User: The target is a CXXC motif containing zinc binding protein from Poaceae.

Target sequence: MVFFALLVGAELDGLTNLQPRGGCDDPSYPYYFKLRCESCGETSAKTTCVSLNEVVELPTGKGTSNLLQKCKLCSRDGSVVMIPGQGTPLTAEQSQKGEMTCLMVFECRGYEPIEFAFGNGWKAESVHGTPFDIDLSEGEFDEYDEKGECPVALSKLQSTFKVVKKQGFHGKTRYV

Starting minibinder: QRYSFKRFYDDDDQNFVRVQFEEEDGQRKARLYPQDDEDFERFRRRYPGQEFFKDDFYYYFYIQ

Backbone model:
Amino acid sequence: MVFFALLVGAELDGLTNLQPRGGCDDPSYPYYFKLRCESCGETSAKTTCVSLNEVVELPTGKGTSNLLQKCKLCSRDGSVVMIPGQGTPLTAEQSQKGEMTCLMVFECRGYEPIEFAFGNGWKAESVHGTPFDIDLSEGEFDEYDEKGECPVALSKLQSTFKVVKKQGFHGKTRYV
Amino acid sequence: QRYSFKRFYDDDDQNFVRVQFEEEDGQRKARLYPQDDEDFERFRRRYPGQEFFKDDFYYYFYIQ
């Protein structure tokens, strides 16, 4: 099994705290990405989604998962388990430094997540505190901040899944 | 409170939408987050006559 951190980045102009509408751990928020079979390399043609509130029992009867997936080509079984408490919003400071933030960690068996899809269901706020509901389906966002009397913008979306390791740190678990 | 889910597949066996079934204040409803309008229309065509509502970034309908 392998842990993957979903890292996201963007060019934020006048905006900060880009995140899913209900936060990174919103139980209903669907994270969309493709899966690559670890055994045969088959990649799904379409993204699939996982969310924290979809809980299914493992075939072994020992534990649960957020997604069970059988490879269409080789019939190998795999699973995706979401690990809450790991995500933070993308800040203006991170954007200015060219840094990415982690939104969620996925424990994957039999599959590698690839090609995260930015869609609707995002939020951010202006550096003056104006909230915005954001649809990233077209890869960018432009609006006017009435409080700051200036335009705000979001562009150059980036994402990747980075392999991370589970560690103990000061009595807590972290993934680095 | 209690959720159940059903995944729907296109003609190429690709999952194009997942429907979340829920009950809120005694009312049964279904919620879906299609990735685009094509996937929503694919779902809607399977249920002619069903009235759909949009709220924020998802669609929902009531179950009788």

Every structure and binding outcome here is computed, and none is measured.

The first round is R18V+F57G. Binder R18 lies against target C49, hydrogen-bonds to S51 and forms a salt bridge with E54, while binder F57 rests on target R21, Y29, N120 and G121. Is the variant worth synthesizing for tighter binding?

Model: No, it is predicted to bind far worse, and no reliable complex emerges. Valine cannot pair with target E54 and glycine has no ring to pack, so either loss could be responsible.

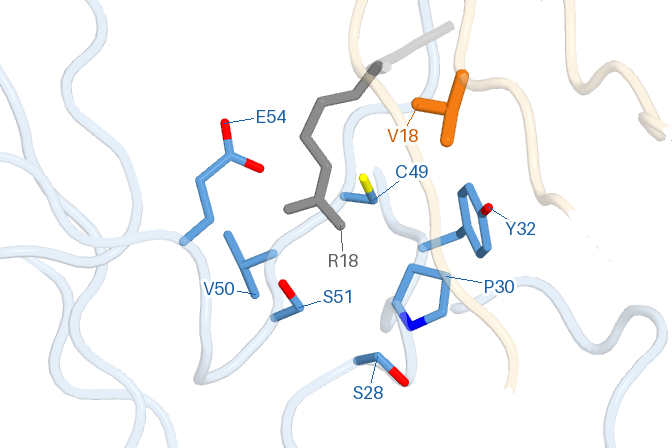
R18V near target C49, S51 and E54, with the old side chain gray, the new one orange and target residues blue. Only one of the repeated predictions is pictured each time, with dashes for its possible hydrogen bonds; the text follows the consensus of the predictions, so the two can differ.

User: Would ordering R18Y+F57L, at the same positions, give me a better binder?

Model: No, the prediction is a much worse one, with no settled placement. These side chains keep more bulk, but the positive charge and the ring at 57 are still missing, so bulk alone seems insufficient.

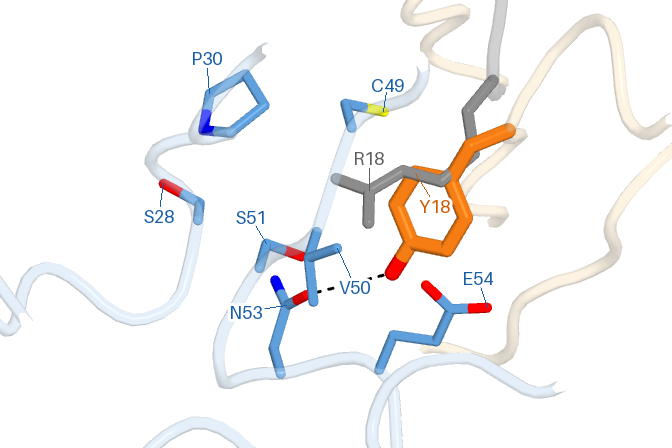
R18Y near target C49, S51 and E54.

User: Evaluate Q35N+D39Y. Binder Q35 touches target Y32 and hydrogen-bonds to T47, and binder D39 pairs with target K46.

Model: Predicted affinity drops sharply, and the binding mode becomes uncertain. The shorter asparagine may not reach target T47, and tyrosine cannot form the salt bridge.

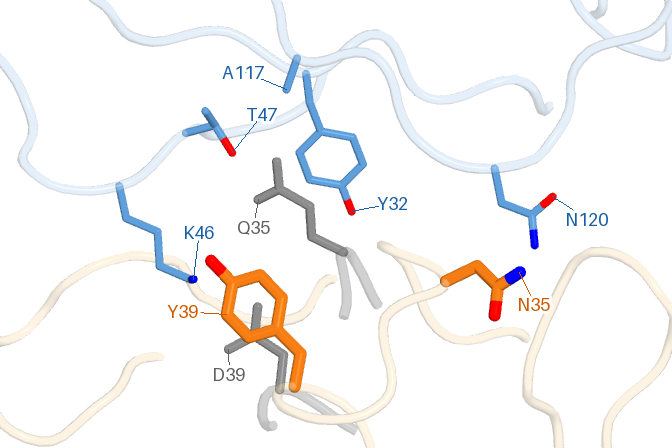
Q35N+D39Y laid onto the starting design's pose, near target Y32, K46 and T47.

User: How does D55Y+F57Q affect the bound state? Binder D55 has no lasting target contact, while F57 sits in the patch around target N120.

Model: The modelled bound state is destabilised. Binder Y55 finds no partner, and Q57 touches target P30 and N120 but misses R21, Y29 and G121. Binder Q14 and F16 also lose contact with target K46. Glutamine probably covers the patch less well than a flat ring. The starting design remains the current lead.

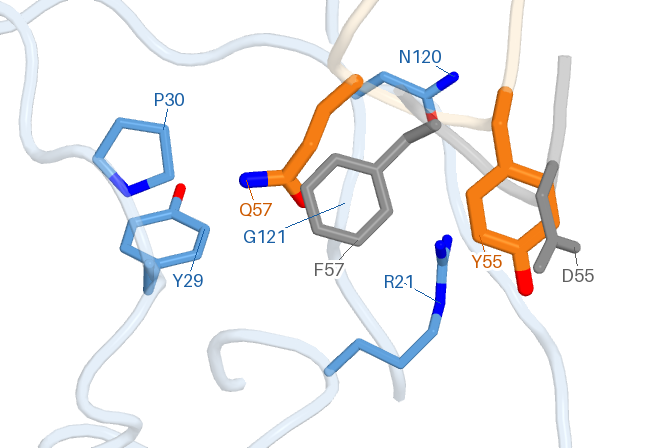
F57Q+D55Y, with target R21, Y29, P30, N120 and G121.

User: Does N15F+Q35Y gain or lose affinity? Binder N15 hydrogen-bonds to target T48, and Q35 meets target Y32 and T47.

Model: It gains predicted affinity and becomes the current lead, carrying both changes forward. Binder F15 lies on target T48 and C49, and Y35 on target Y32, T47 and A117. Burying more of these strands plausibly outweighs the lost hydrogen bonds, though neither ring can be credited alone.

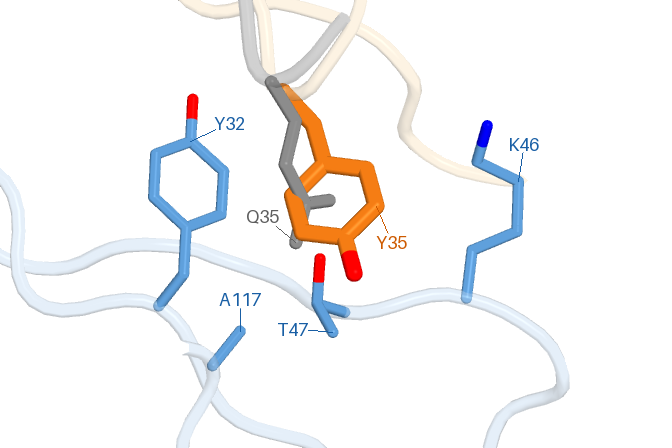
Q35Y beside target Y32, T47 and A117.

User: Is R18V+Y33N worth making? Binder R18 still bridges to target E54. Binder Y33 rests on target P30, and its backbone hydrogen-bonds to target Y32.

Model: No, much weaker binding is expected, and the model cannot place it with confidence. Besides the lost salt bridge, asparagine removes an aromatic face of the kind that suits proline.

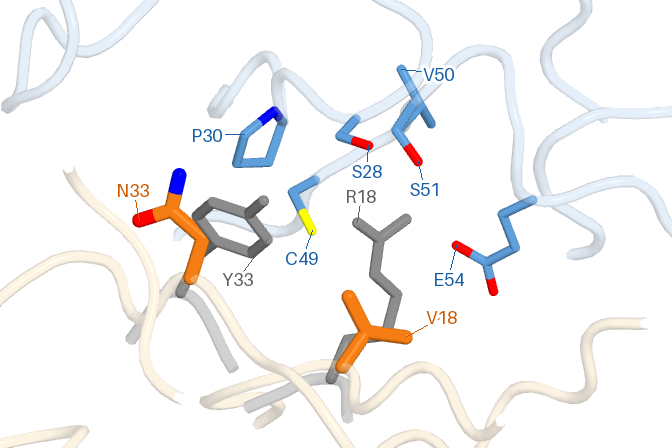
R18V+Y33N near target P30, C49, S51 and E54.

User: Would D13G+F15S+R18V+Y33H improve on the current lead? Binder D13 grazes target K72, F15 covers target T48 and C49, and R18 and Y33 contact target E54 and P30 as before.

Model: No, it is a far poorer binder in the prediction, without a dependable pose. Serine gives up the nonpolar cover and valine the charge, but the causes cannot be separated.

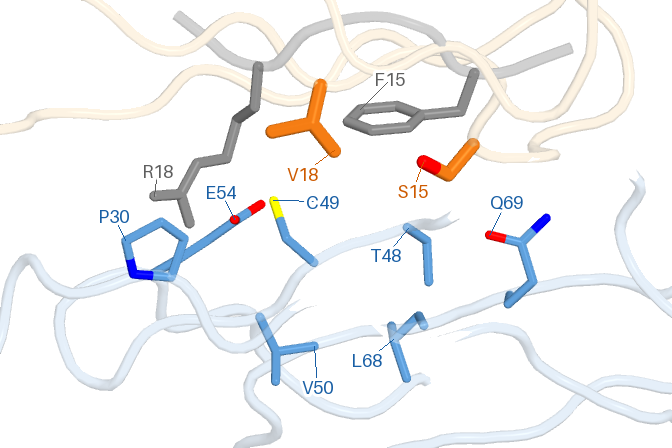
R18V+F15S near target T48, C49 and E54.

User: Assess Y3F+R42A. Binder Y3 only brushes target N53, and binder R42 sits near the likewise positive target K46.

Model: Computed affinity falls steeply. Binder F3 still brushes target N53, and A42 makes no lasting contact. Removing a repulsion would be expected to help, so the contacts do not explain this result.

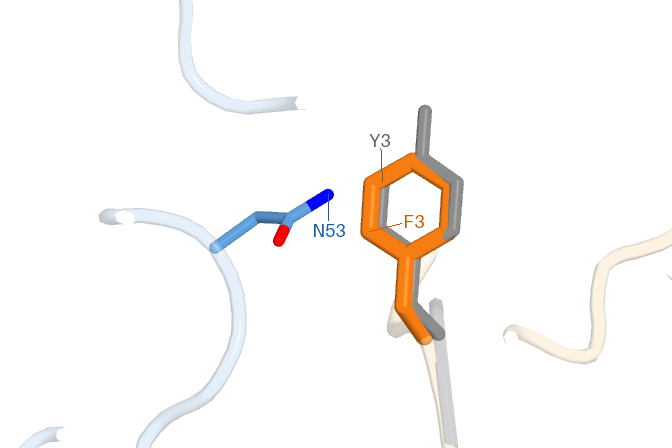
Y3F beside target N53.

User: What does F15W+R18Y do to the bound state? Both binder residues currently touch target C49, with F15 also on T48 and R18 on S51 and E54.

Model: It is strongly destabilised in the model, leaving no trustworthy arrangement. Tryptophan might be too large, but every R18 replacement so far accompanies the same result, so the lost arginine may suffice.

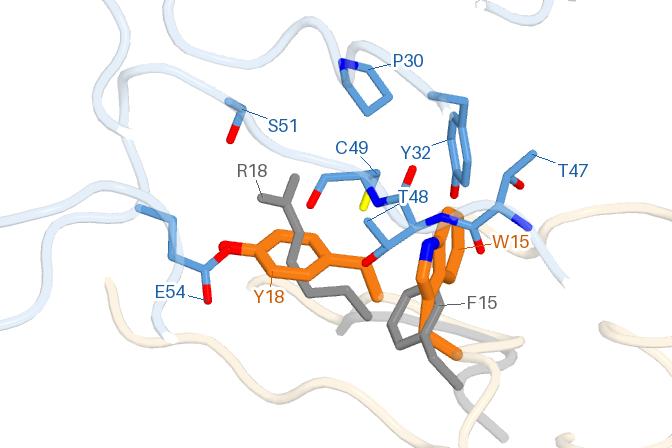
F15W+R18Y laid onto the current lead's pose, near target T48, C49, S51 and E54.

User: Does F5L+F15A gain or lose? Binder F5 lies against target N53 and E54, and F15 against target T48 and C49.

Model: It loses a great deal of predicted affinity, and its placement is unresolved. R18 is intact here, which suggests that its polar contacts need support from at least one of these rings.

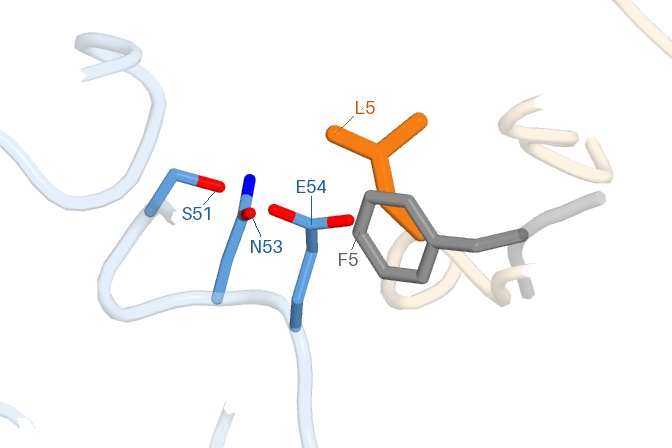
F5L near target S51, N53 and E54.

User: Is D13G+Q14A+Q20R+Y35L worth synthesizing? Binder D13 and Q14 graze target K72, and Q14 also A45 and K46. Binder Q20 hydrogen-bonds to target N53, and Y35 covers target Y32, T47 and A117.

Model: No, it is expected to bind much less well, and no convincing complex forms. Arginine may fit poorly beside target N53, leucine offers less surface, and glycine may loosen the binder's loop.

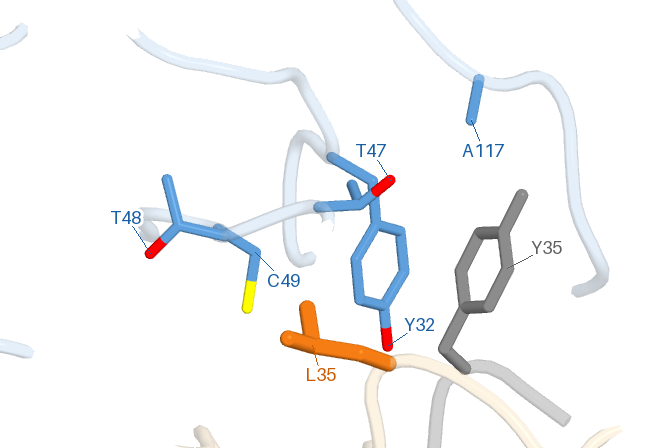
Y35L near target Y32, T47 and A117.

User: Would ordering F5I+Y33F+P34A+D39G get me a better binder? Binder F5 touches target N53 and E54, Y33 touches target P30 and Y32, P34 skims target Y32, and D39 pairs with target K46.

Model: No, a far worse one is predicted, with no clear pose. Beyond the lost ring and charge, removing proline from a loop and putting glycine in a helix could make the binder floppier.

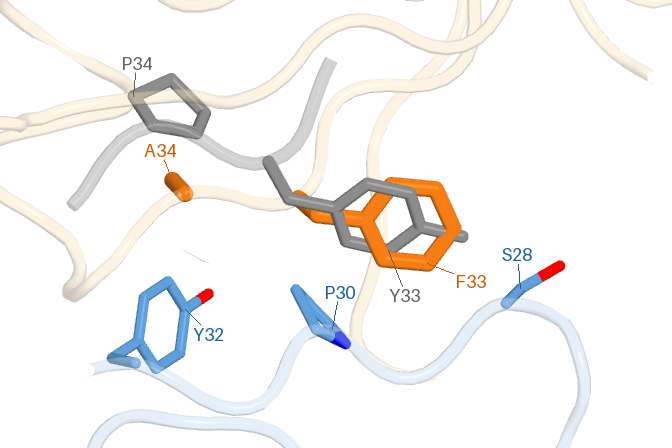
Y33F+P34A near target S28, P30 and Y32.

User: Evaluate R7V+D13K+Q20Y+F57L. Binder R7 hydrogen-bonds to target T48 and the C49 backbone, pairs with E54 and touches L67. Binder D13 grazes target K72, Q20 bonds to target N53, and F57 rests on target Y29, N120 and G121.

Model: Predicted affinity decreases greatly, and the complex is poorly defined. Valine cannot reproduce R7's polar network, and lysine brings a positive charge toward target K72. Any of the changes could contribute.

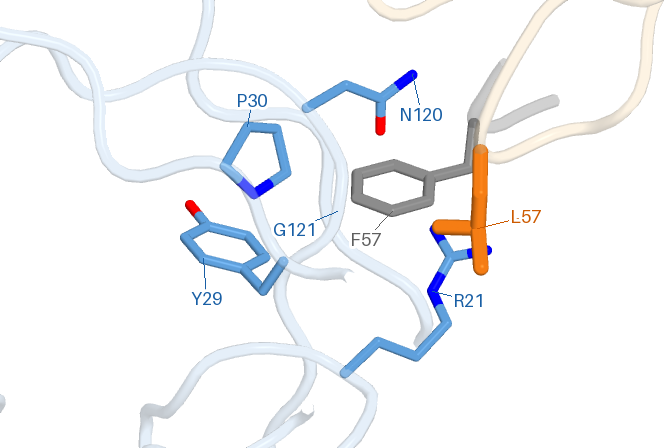
F57L laid onto the current lead's pose, near target Y29, N120 and G121.

User: How would you characterise Y3L+F5Y+Y35M+F57Y? Binder Y3 and F5 sit by target N53, with F5 also on E54. Binder Y35 covers target Y32, T47 and A117, and F57 target Y29, N120 and G121.

Model: The computed bound state is greatly destabilised. Binder L3 and Y5 lose target N53, and M35 loses target A117. Yet Y5 hydrogen-bonds to the target V55 backbone, while Y57 reaches target R21 and W122 and hydrogen-bonds to N120 and D133. The contacts do not readily explain so large a drop, and new hydrogen bonds evidently guarantee nothing.

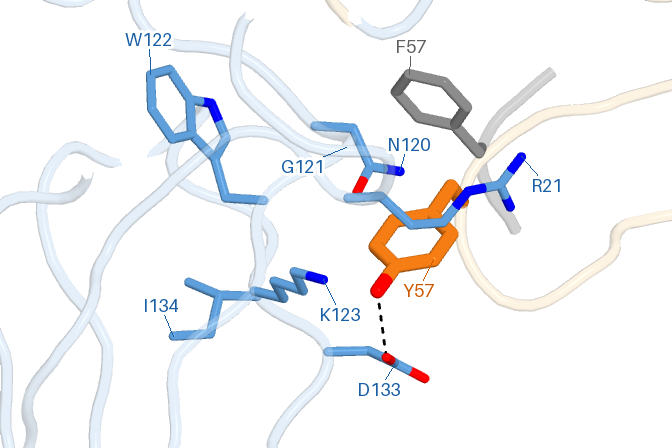
F57Y among target R21, N120, G121, W122 and D133.

User: Does R18M+Q20Y gain or lose affinity? Binder R18 engages target C49, S51 and E54, and Q20 bonds to target N53.

Model: It is predicted to lose heavily, with no credible placement. Methionine keeps much of arginine's reach without its charge or hydrogen-bond donors, suggesting that this polar patch needs polar partners, although Q20→Y may share the blame.

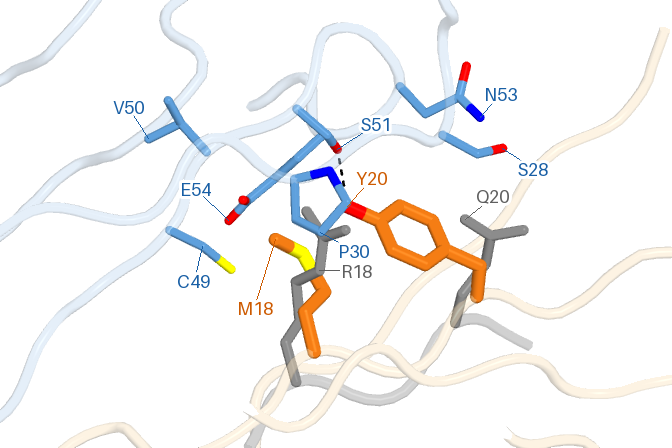
R18M+Q20Y near target S51, N53 and E54.

User: Is F16L+Y35Q+D36N+G49Q worth making? Binder Y35 covers target Y32, T47 and A117, while binder F16, D36 and G49 have no lasting target contact.

Model: Yes, it is predicted to bind better and becomes the current lead. The restored Q35 touches target Y32 and A117 and makes backbone hydrogen bonds with Y32 and N120. Binder N36 grazes target S137, while L16 and Q49 stay clear. Binder D13 now pairs with target K46 and K72, and F15 reaches target Y32, though D39 loses its salt bridge. The loops may seat better, but no single change can take the credit.

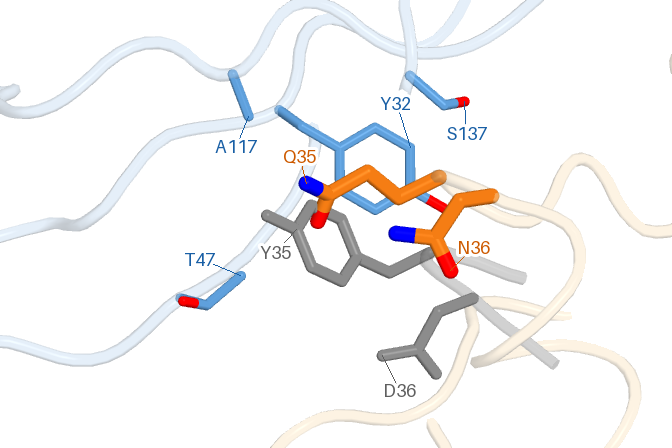
Y35Q+D36N near target Y32, T47, A117 and S137.

User: Would Y3S+F57G give me a better binder? Binder Y3 now rests on target N53, and F57 on target R21, Y29, N120 and G121.

Model: No, a worse one is expected. Binder S3 loses contact and G57 only skims target R21, so lost packing is the likely cause. A pose survives here, hinting that R18→V mattered in the first round, though the surrounding sequence differs.

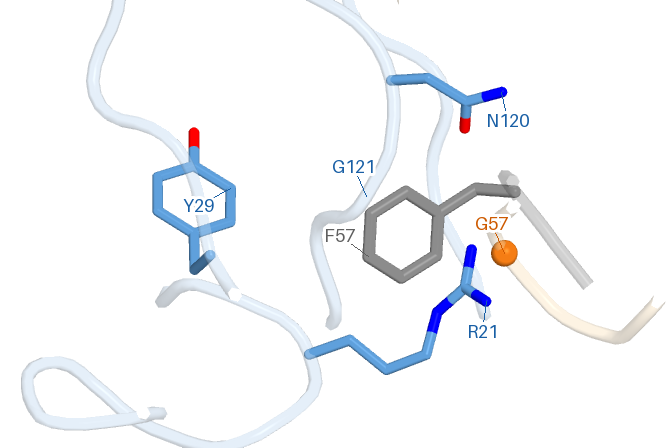
F57G near target R21, Y29, N120 and G121.

User: Which design is best overall, and what does this target want?

Model: The best is the round sixteen design, predicted to bind far better than the start, with a confidently modelled interface. It carries N15F+F16L+D36N+G49Q, and position 35 is back to glutamine.

Final sequence: QRYSFKRFYDDDDQFLVRVQFEEEDGQRKARLYPQNDEDFERFRRRYPQQEFFKDDFYYYFYIQ

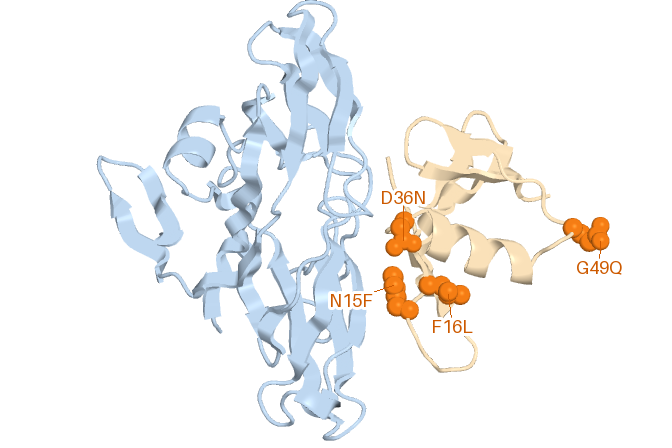
The final complex, with the target pale blue, the binder pale orange and side chains that differ from the start as orange spheres.

The predictions favor arginines at binder positions 7 and 18, both pairing with target E54 and hydrogen-bonding around T48, C49 and S51. The case is strongest for R18, since every variant replacing it loses a reliable pose. Binder Q20 supplies a hydrogen bond to target N53, and an acidic D13 complements target K46 and K72.

Around these, they favor aromatic packing: binder F15 on target Y32, T47 and T48, Y3 and F5 by target N53, Y33 on target P30, and F57 on target R21, Y29, N120 and G121. Glutamine and tyrosine at binder position 35 each appear in an improved design, both lying against target Y32 and A117.

The predictions argue against neutral replacements for the arginines and against shrinking the rings, and even variants that swap one aromatic for another fare poorly. Because every round combines changes, these preferences are inferences about individual positions.